The starting design was a 118-residue nanobody (VHH) against a LysR family transcriptional regulator from Enterobacterales.

Target sequence: MLTLRQIRHFIAVAETGSISAAAQTAFVSQSSLTLAIQQLETETGVRLFERHAKGMTLTHQGHQFLRQSYLILATVENATRSLRTGTESITGSLTVGVTSLVAGYFLVDLLKHFKDAYPNVM

Starting nanobody: EVQLVESGGGLVQAGGSLRLSCAASGSISDFDLMRWYRQAPGKQRELVASISLADHTHYVDSVKGRFTISRDNAENTLYLQMNSLKPEDTAVYYCWDQRDDESSETYWGQGTQVTVSS

Predicted complex (target, then binder):
């Protein structure tokens, strides 16, 4: 079953190009990242990365999944934001503690860039 | 066919600043990922910074707080602002990107030399 944690791990590896670089920026173990990628590739039935001596690059399906991963995270943030009406104490703390820096940047910039990059998303 | 051309390298004293530019032949808003790498003499290429289509950025710890990656879609250019330069920043700096084409190809610039003297 796909999880948001696996999606975040996938994004970290895609954006940095290696498990070791992703581990540093996501503050997780390299084994957690490797496992998440293996589970995602098993669950989707496709290879998301090509592995090289110097790191990892996205396959075609990896590019598609990266773009969908940004949409998934944006949708989660939108859903969470609609529930946060007047609940800054509980929902706000969770958003700040877990995803607010990443999701906040992602949500605003992703929607803007998706609109510019894919104007025919109707 | 994507071509990437770096510029802005040179010789600078420790503590100084440089701004690297990478001009792309296609629109940089069409790329999912863009990065700066560097390679010091006798060492392997290493990631310096990355920027995604969502403008999410990453930096290696040794440059965090000193370097800033950015892009300008109007000028079709990727930038690396390098402040507080140290001799260990001496390397050839390479621009890199990946776009979703039929082969999922990656593209490299030719590199620009940065030399930081004590």
């Amino acid at each position: 079953m796909l999880t948001l944690r696996q999606i975040r791990h996938f994004i970290a590896v895609a954006e940095t190009g290696s498990i070791s670089a992703a581990a540093q920026t996501a503050f997780v173990s390299q084994s957690s990242l490797t496992l998440a990628i293996q589970q995602l590739e098993t669950e989707t039935g496709v290879r998301l990365f090509e592995r090289h001596a110097k790191g990892m690059t996205l396959t075609h399906q990896g590019h598609q999944f990266l773009r969908q991963s940004y949409l998934i995270l944006a949708t989660v943030e939108n859903a969470t934001r609609s529930l946060r009406t007047g609940t800054e104490s509980i929902t706000g703390s969770l958003t700040v503690g877990v995803t607010s820096l990443v999701a906040g940047y992602f949500l605003v910039d992703l929607l803007k860039h998706f609109k510019d990059a894919y104007p025919n998303v109707m | 066919e994507v071509q990437l051309v770096e510029s802005g390298g040179g010789l600078v004293q420790a503590g100084g600043s440089l701004r690297l530019s990478c001009a792309a032949s296609g629109s940089i808003s069409d790329f999912d990922l863009m990065r700066w790498y560097r390679q010091a003499p006798g060492k392997q290429r290493e990631l310096v910074a990355s920027i995604s289509l969502a403008d999410h950025t990453h930096y290696v710890d040794s440059v965090k707080g000193r370097f800033t990656i950015s892009r300008d879609n109007a000028e079709n250019t990727l930038y690396l602002q390098m402040n507080s330069l140290k001799p260990e920043d001496t390397a050839v700096y390479y621009c890199w990107d990946q776009r979703d084409d039929e082969s999922s190809e990656t593209y490299w610039g030719q590199g620009t030399q940065v030399t930081v003297s004590s």

Residues are numbered sequentially along each chain, not by an antibody scheme. All structures and binding effects here are model predictions, and experiments might show otherwise.

The binder sat across a mostly helical surface. Its R35 (CDR1) hydrogen-bonded to the backbone of target A14 and E15, and its S50 (CDR2) to that of E15. Nearby, binder H58 rested on target E15, T16 and T25, and framework L47 on T16. Binder S52 hydrogen-bonded to target Y70, while L53 lay against R67 and Y70. From CDR3, Q98 and S104 bonded to the backbone of target L58 and H60 respectively, D100 formed a salt bridge with target R67, and T106 leaned on target T57. Each design was compared with the best so far, the incumbent.

## Design 1: Q98F

Introduced into the binder, Q98F gave a predicted affinity that was severely compromised. Q98, in CDR3, had hydrogen-bonded to the backbone of target L58 and nestled against L58 and H63. Phenylalanine is bulkier and has no polar group to make that bond, which may explain why no reliable binding pose emerged.

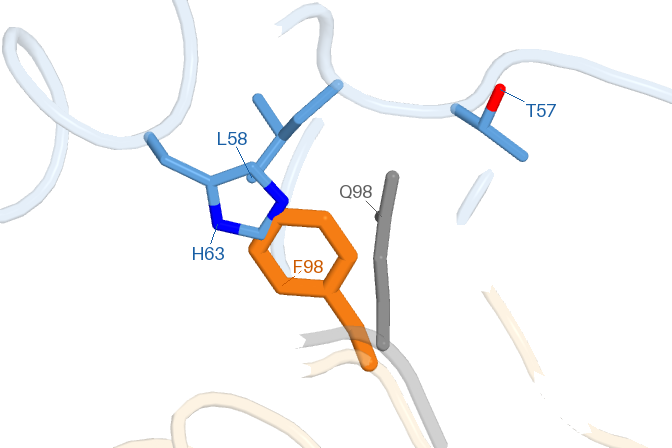
Q98F overlaid on the earlier pose near target T57, L58 and H63, with the old side chain gray, the new one orange and target residues blue. In every panel, a dashed line is a polar contact in that particular model; the description keeps to bonds found in a majority of the models.

## Design 2: R35H and D100L

Put simply, R35H with D100L made the binder stick far less tightly in the prediction, leaving its placement uncertain. Histidine lacks the reach that R35 had used to bond to the backbone of target A14 and E15. Leucine could not replace the salt bridge to target R67 from D100, which had also touched H63. The two effects could not be separated.

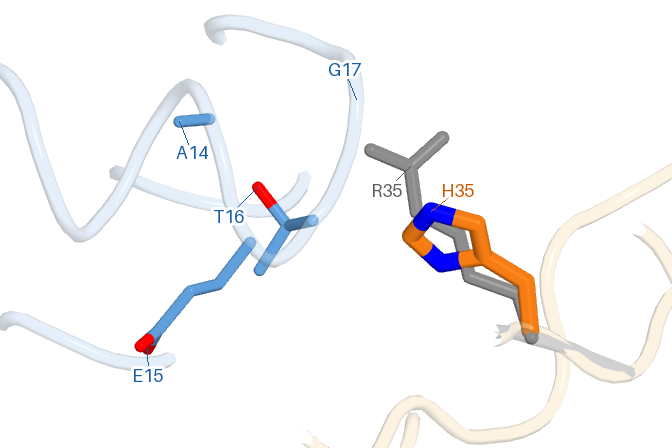
R35H overlaid on the earlier pose beside target A14, E15, T16 and G17.

## Design 3: D55S and R99I

Carrying D55S and R99I, the binder was predicted to bind much like the incumbent. Position 55 in CDR2 made no lasting contact as either residue, and position 99 in CDR3 only grazed target H63, so neither charge seemed important. Elsewhere, binder S52 traded its hydrogen bond to target Y70 for packing, L53 left Y70, and Q98 stopped packing against target L58. Neither substitution was kept.

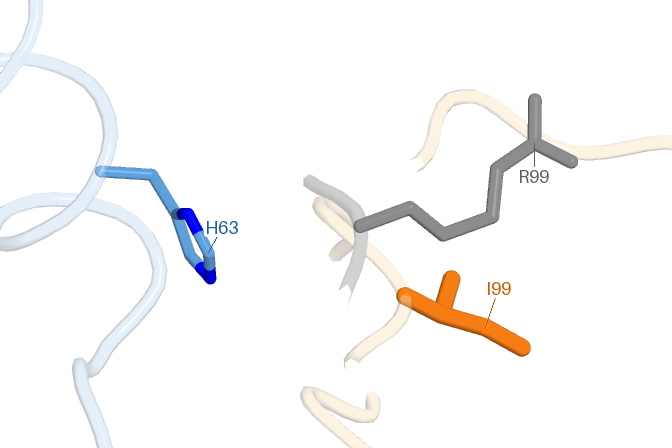
R99I shown with target H63.

## Design 4: R35N

With R35N introduced, the computed affinity fell sharply, and the binder found no dependable pose. Arginine's long side chain ends in several hydrogen-bond donors, well suited to backbone carbonyls such as those of target A14 and E15. Asparagine can also donate, but was probably too short to span the gap.

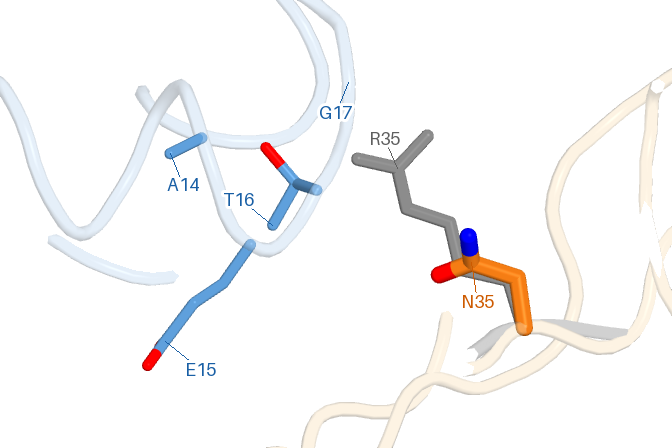
R35N overlaid on the earlier pose beside target A14, E15, T16 and G17.

## Design 5: L33M

L33M left the modelled binder sticking about as tightly as before. L33, in CDR1, had only brushed target A14 and L58. Methionine, similarly hydrophobic but more flexible, settled against target E15, while binder Q98 lost its packing on target L58. The exchange appeared even, and leucine stayed.

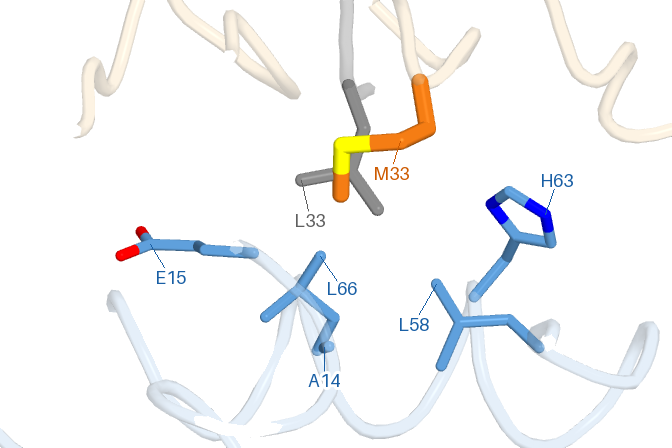
L33M among target A14, E15, L58, H63 and L66.

## Design 6: H58Y

Carrying H58Y, the binder was expected to bind far worse than the incumbent. The CDR2 histidine had fitted against target E15, T16 and T25. With tyrosine, no convincing complex formed, suggesting that the longer aromatic side chain crowded this spot.

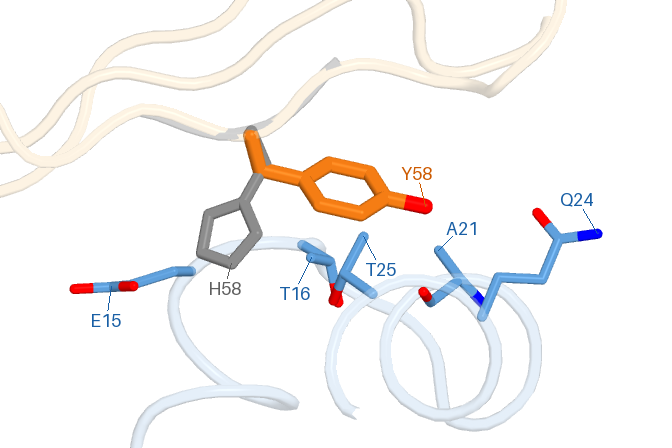
H58Y overlaid on the earlier pose near target E15, T16, A21, Q24 and T25.

## Design 7: L33H

Introducing L33H badly compromised the predicted affinity, and no trustworthy pose remained. Leucine's faint contacts with target A14 and L58 did not account for so large a loss. Since methionine had been tolerated, the position may need a nonpolar, non-aromatic side chain, perhaps partly to support the binder's own loops.

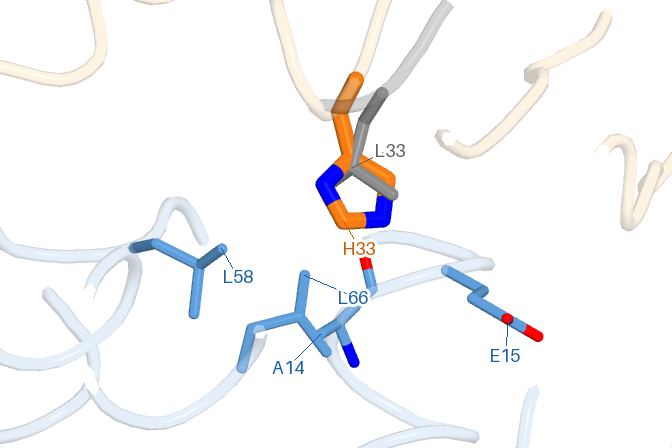
L33H among target A14, E15, L58 and L66.

## Design 8: H56W

In short, H56W greatly loosened the binder's predicted hold. H56, in CDR2, had only skimmed target E15, so little direct contact was at stake. The tryptophan variant could not be placed with confidence, possibly because its double ring did not fit at the edge of the interface.

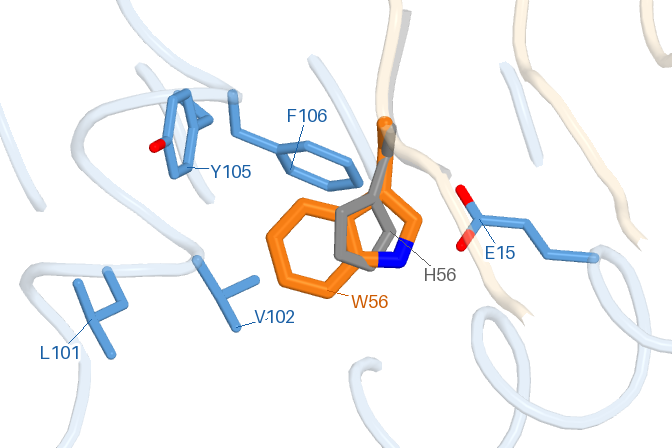
H56W overlaid on the earlier pose near target E15, L101, V102, Y105 and F106.

## Design 9: H58N

Carrying H58N, the binder was predicted to bind better than the incumbent. Histidine had rested on target E15, T16 and T25; asparagine kept T16 and hydrogen-bonded to E15. Given the result with tyrosine, a compact polar side chain seemed to suit this spot. Binder L33 also gained packing on target L58, while S104 lost its bond to the target H60 backbone. This design became the incumbent.

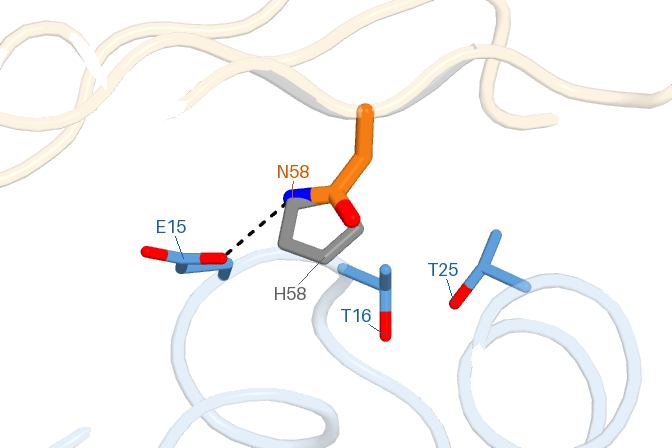
H58N with target E15, T16 and T25, the old binder overlaid on the new pose.

## Design 10: D55W and E102R

Introduced together, D55W and E102R gave a much weaker predicted affinity and no settled pose. Binder D55 had no persistent target contact, and E102, in CDR3, had only grazed target H60, so lost contacts offered little explanation. Added bulk at 55 or the charge reversal at 102 could have been responsible.

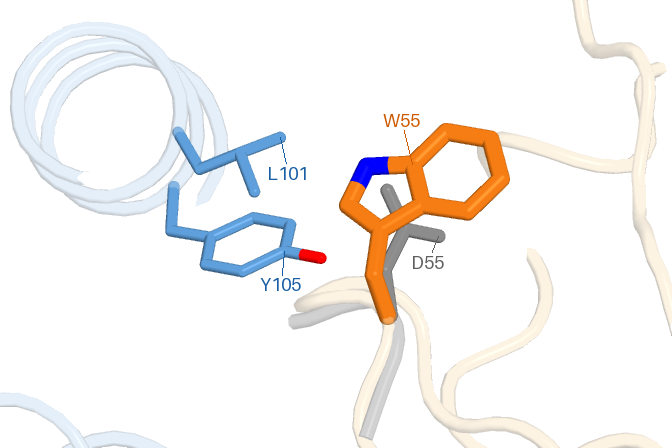
D55W overlaid on the earlier pose near target L101 and Y105.

## Design 11: H56Y and Q98N

H56Y with Q98N made the modelled binder stick far less tightly, with no well-defined pose. In the incumbent, binder H56 now hydrogen-bonded to and leaned on target E15, while Q98 still bonded to the target L58 backbone and packed against L58 and H63. Tyrosine may have been too large and asparagine too short, but neither was tested alone.

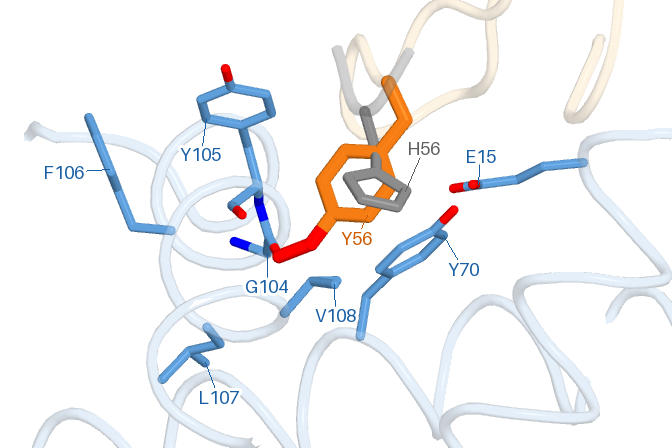
H56Y near target E15, Y70 and residues G104 to V108.

## Design 12: L53F

With L53F on board, the binder was computed to bind better than the incumbent. In the incumbent's model, this CDR2 leucine lay against target Y105, away from its starting partners. Phenylalanine instead covered target L66, R67 and Y70. Its broad ring plausibly suited a helix face made of leucine, tyrosine and the aliphatic stem of arginine. The substitution was carried forward alongside H58N.

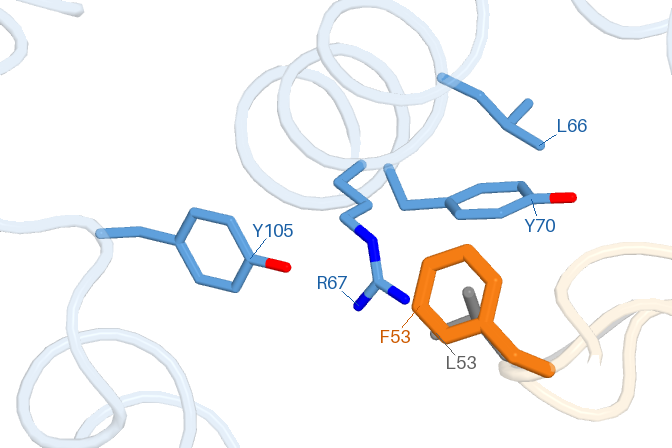
L53F with target L66, R67, Y70 and Y105.

## Design 13: A54V

Introduced next to F53, A54V gave an improved predicted affinity. Alanine had touched target Y70; valine kept that contact and also reached target F106. Its two extra methyl groups probably filled space between these aromatic residues. Binder H56 lost contact with target Y70, and binder T106 with target T57, but the design still became the incumbent.

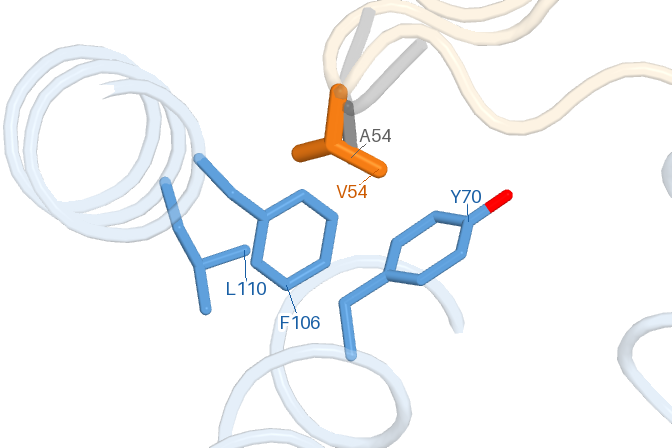
A54V with target Y70, F106 and L110, the old binder overlaid on the new pose.

## Design 14: R35H

Put simply, R35H alone made the binder stick less tightly in the prediction. Arginine had bonded to the backbone of target A14 and E15 and packed against T16, whereas histidine kept only the E15 bond. The pose shifted: binder W96 and Q98 moved onto target T57, V54 left target F106, and Q98 left target H63. As with asparagine, insufficient reach was a likely cause, and R35 stayed.

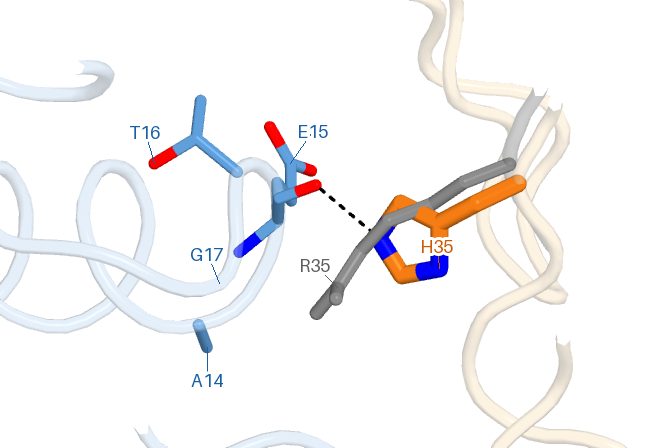
R35H beside target A14, E15, T16 and G17.

## Design 15: F31G

Carrying F31G, the binder was expected to bind about as well as the incumbent. The CDR1 phenylalanine had no consistent target contact, while glycine hydrogen-bonded through its backbone to target H63. Binder L33, S52 and F53 gained packing on target H63, E15 and L66, respectively. However, binder D32 lost its hydrogen bond and packing with H63 and its salt bridge to target R67. The changes apparently cancelled, and the incumbent stood.

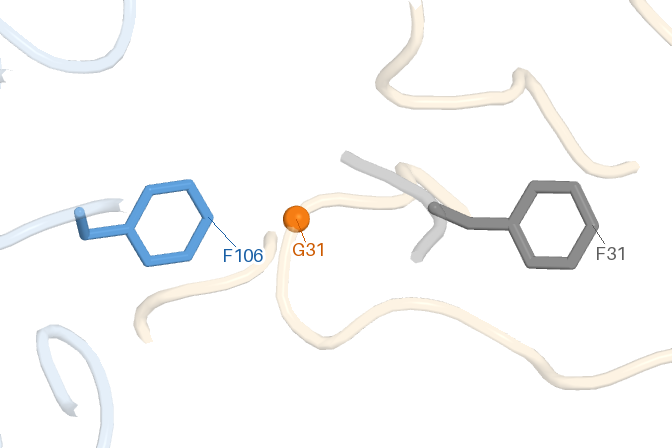
F31G with target F106, the old binder overlaid on the new pose.

## Design 16: Y59Q

Introduced into CDR2, Y59Q gave a predicted affinity that was essentially conserved. Tyrosine and glutamine alike made only glancing contact with target T25, so the position seemed peripheral. The substitution was not retained.

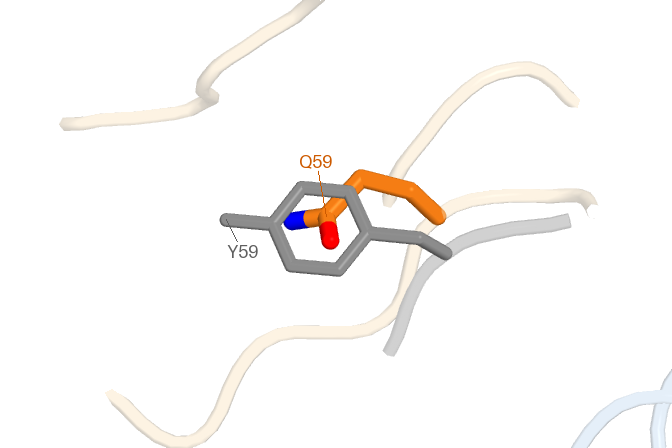
Y59Q, with no target residue near enough to be drawn.

## Design 17: F31G and D100A

Together, F31G and D100A made the modelled binder stick more tightly, and both were kept. G31 again bonded through its backbone to target H63, and binder D32 again lost its contacts with H63 and R67. Alanine at 100 kept packing against H63 but gave up aspartate's hydrogen bond and packing with target H60 and its salt bridge to R67. Binder F53 gained target H63 and L66, and E102 gained target H60.

Since F31G alone had been neutral, the gain pointed to D100A, at least alongside G31. A small neutral residue may have let the loops settle around H63 without the cost of shedding water from a carboxylate.

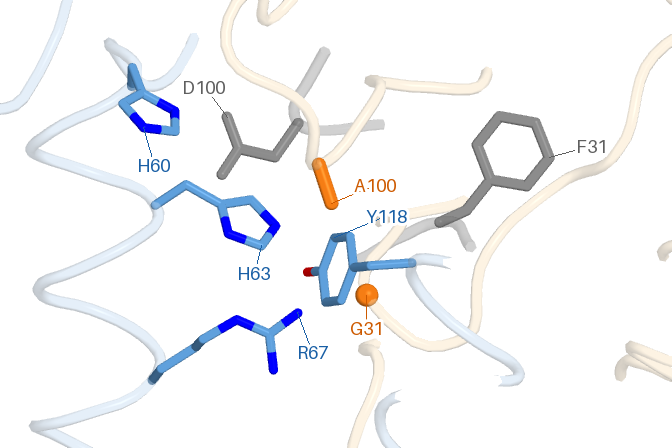
D100A and F31G with target H60, H63, R67 and Y118.

## The best design and what the target favored

The best design overall combined F31G, L53F, A54V, H58N and D100A. It was predicted to bind far better than the start, with a confidently modelled interface.

Final nanobody: EVQLVESGGGLVQAGGSLRLSCAASGSISDGDLMRWYRQAPGKQRELVASISFVDHTNYVDSVKGRFTISRDNAENTLYLQMNSLKPEDTAVYYCWDQRADESSETYWGQGTQVTVSS

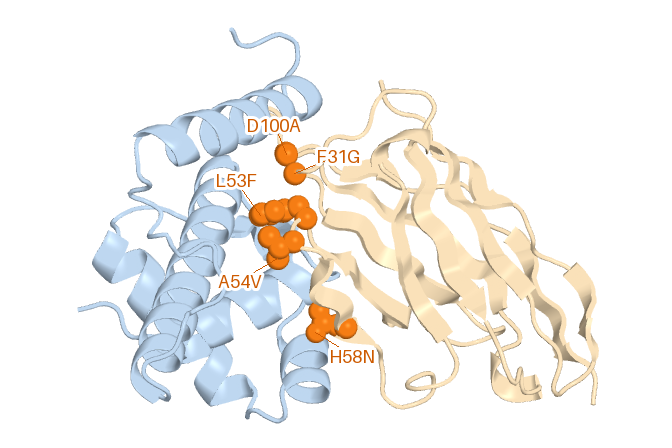
The whole final complex, with the target pale blue, the binder pale orange and side chains that differ from the start as orange spheres.

Around target A14, E15 and T16, the predictions favored well-fitted hydrogen bonds: a long arginine at binder position 35 and a compact asparagine at 58, accompanied by S50 and L47. On the target face bearing H63, L66, R67 and Y70, they favored hydrophobic cover from phenylalanine at 53 and valine at 54, with leucine or methionine at 33. Near target H63, glycine at 31 paired with alanine at 100 was preferred, and the salt bridges to R67 were dispensable in that combination. Glutamine at 98, bonded to the target L58 backbone, stayed throughout.

The predictions argued against shorter side chains at binder position 35, larger aromatics at 56 and 58, phenylalanine at 98 and histidine at 33. The substitutions D55S with R99I, and Y59Q, made little difference.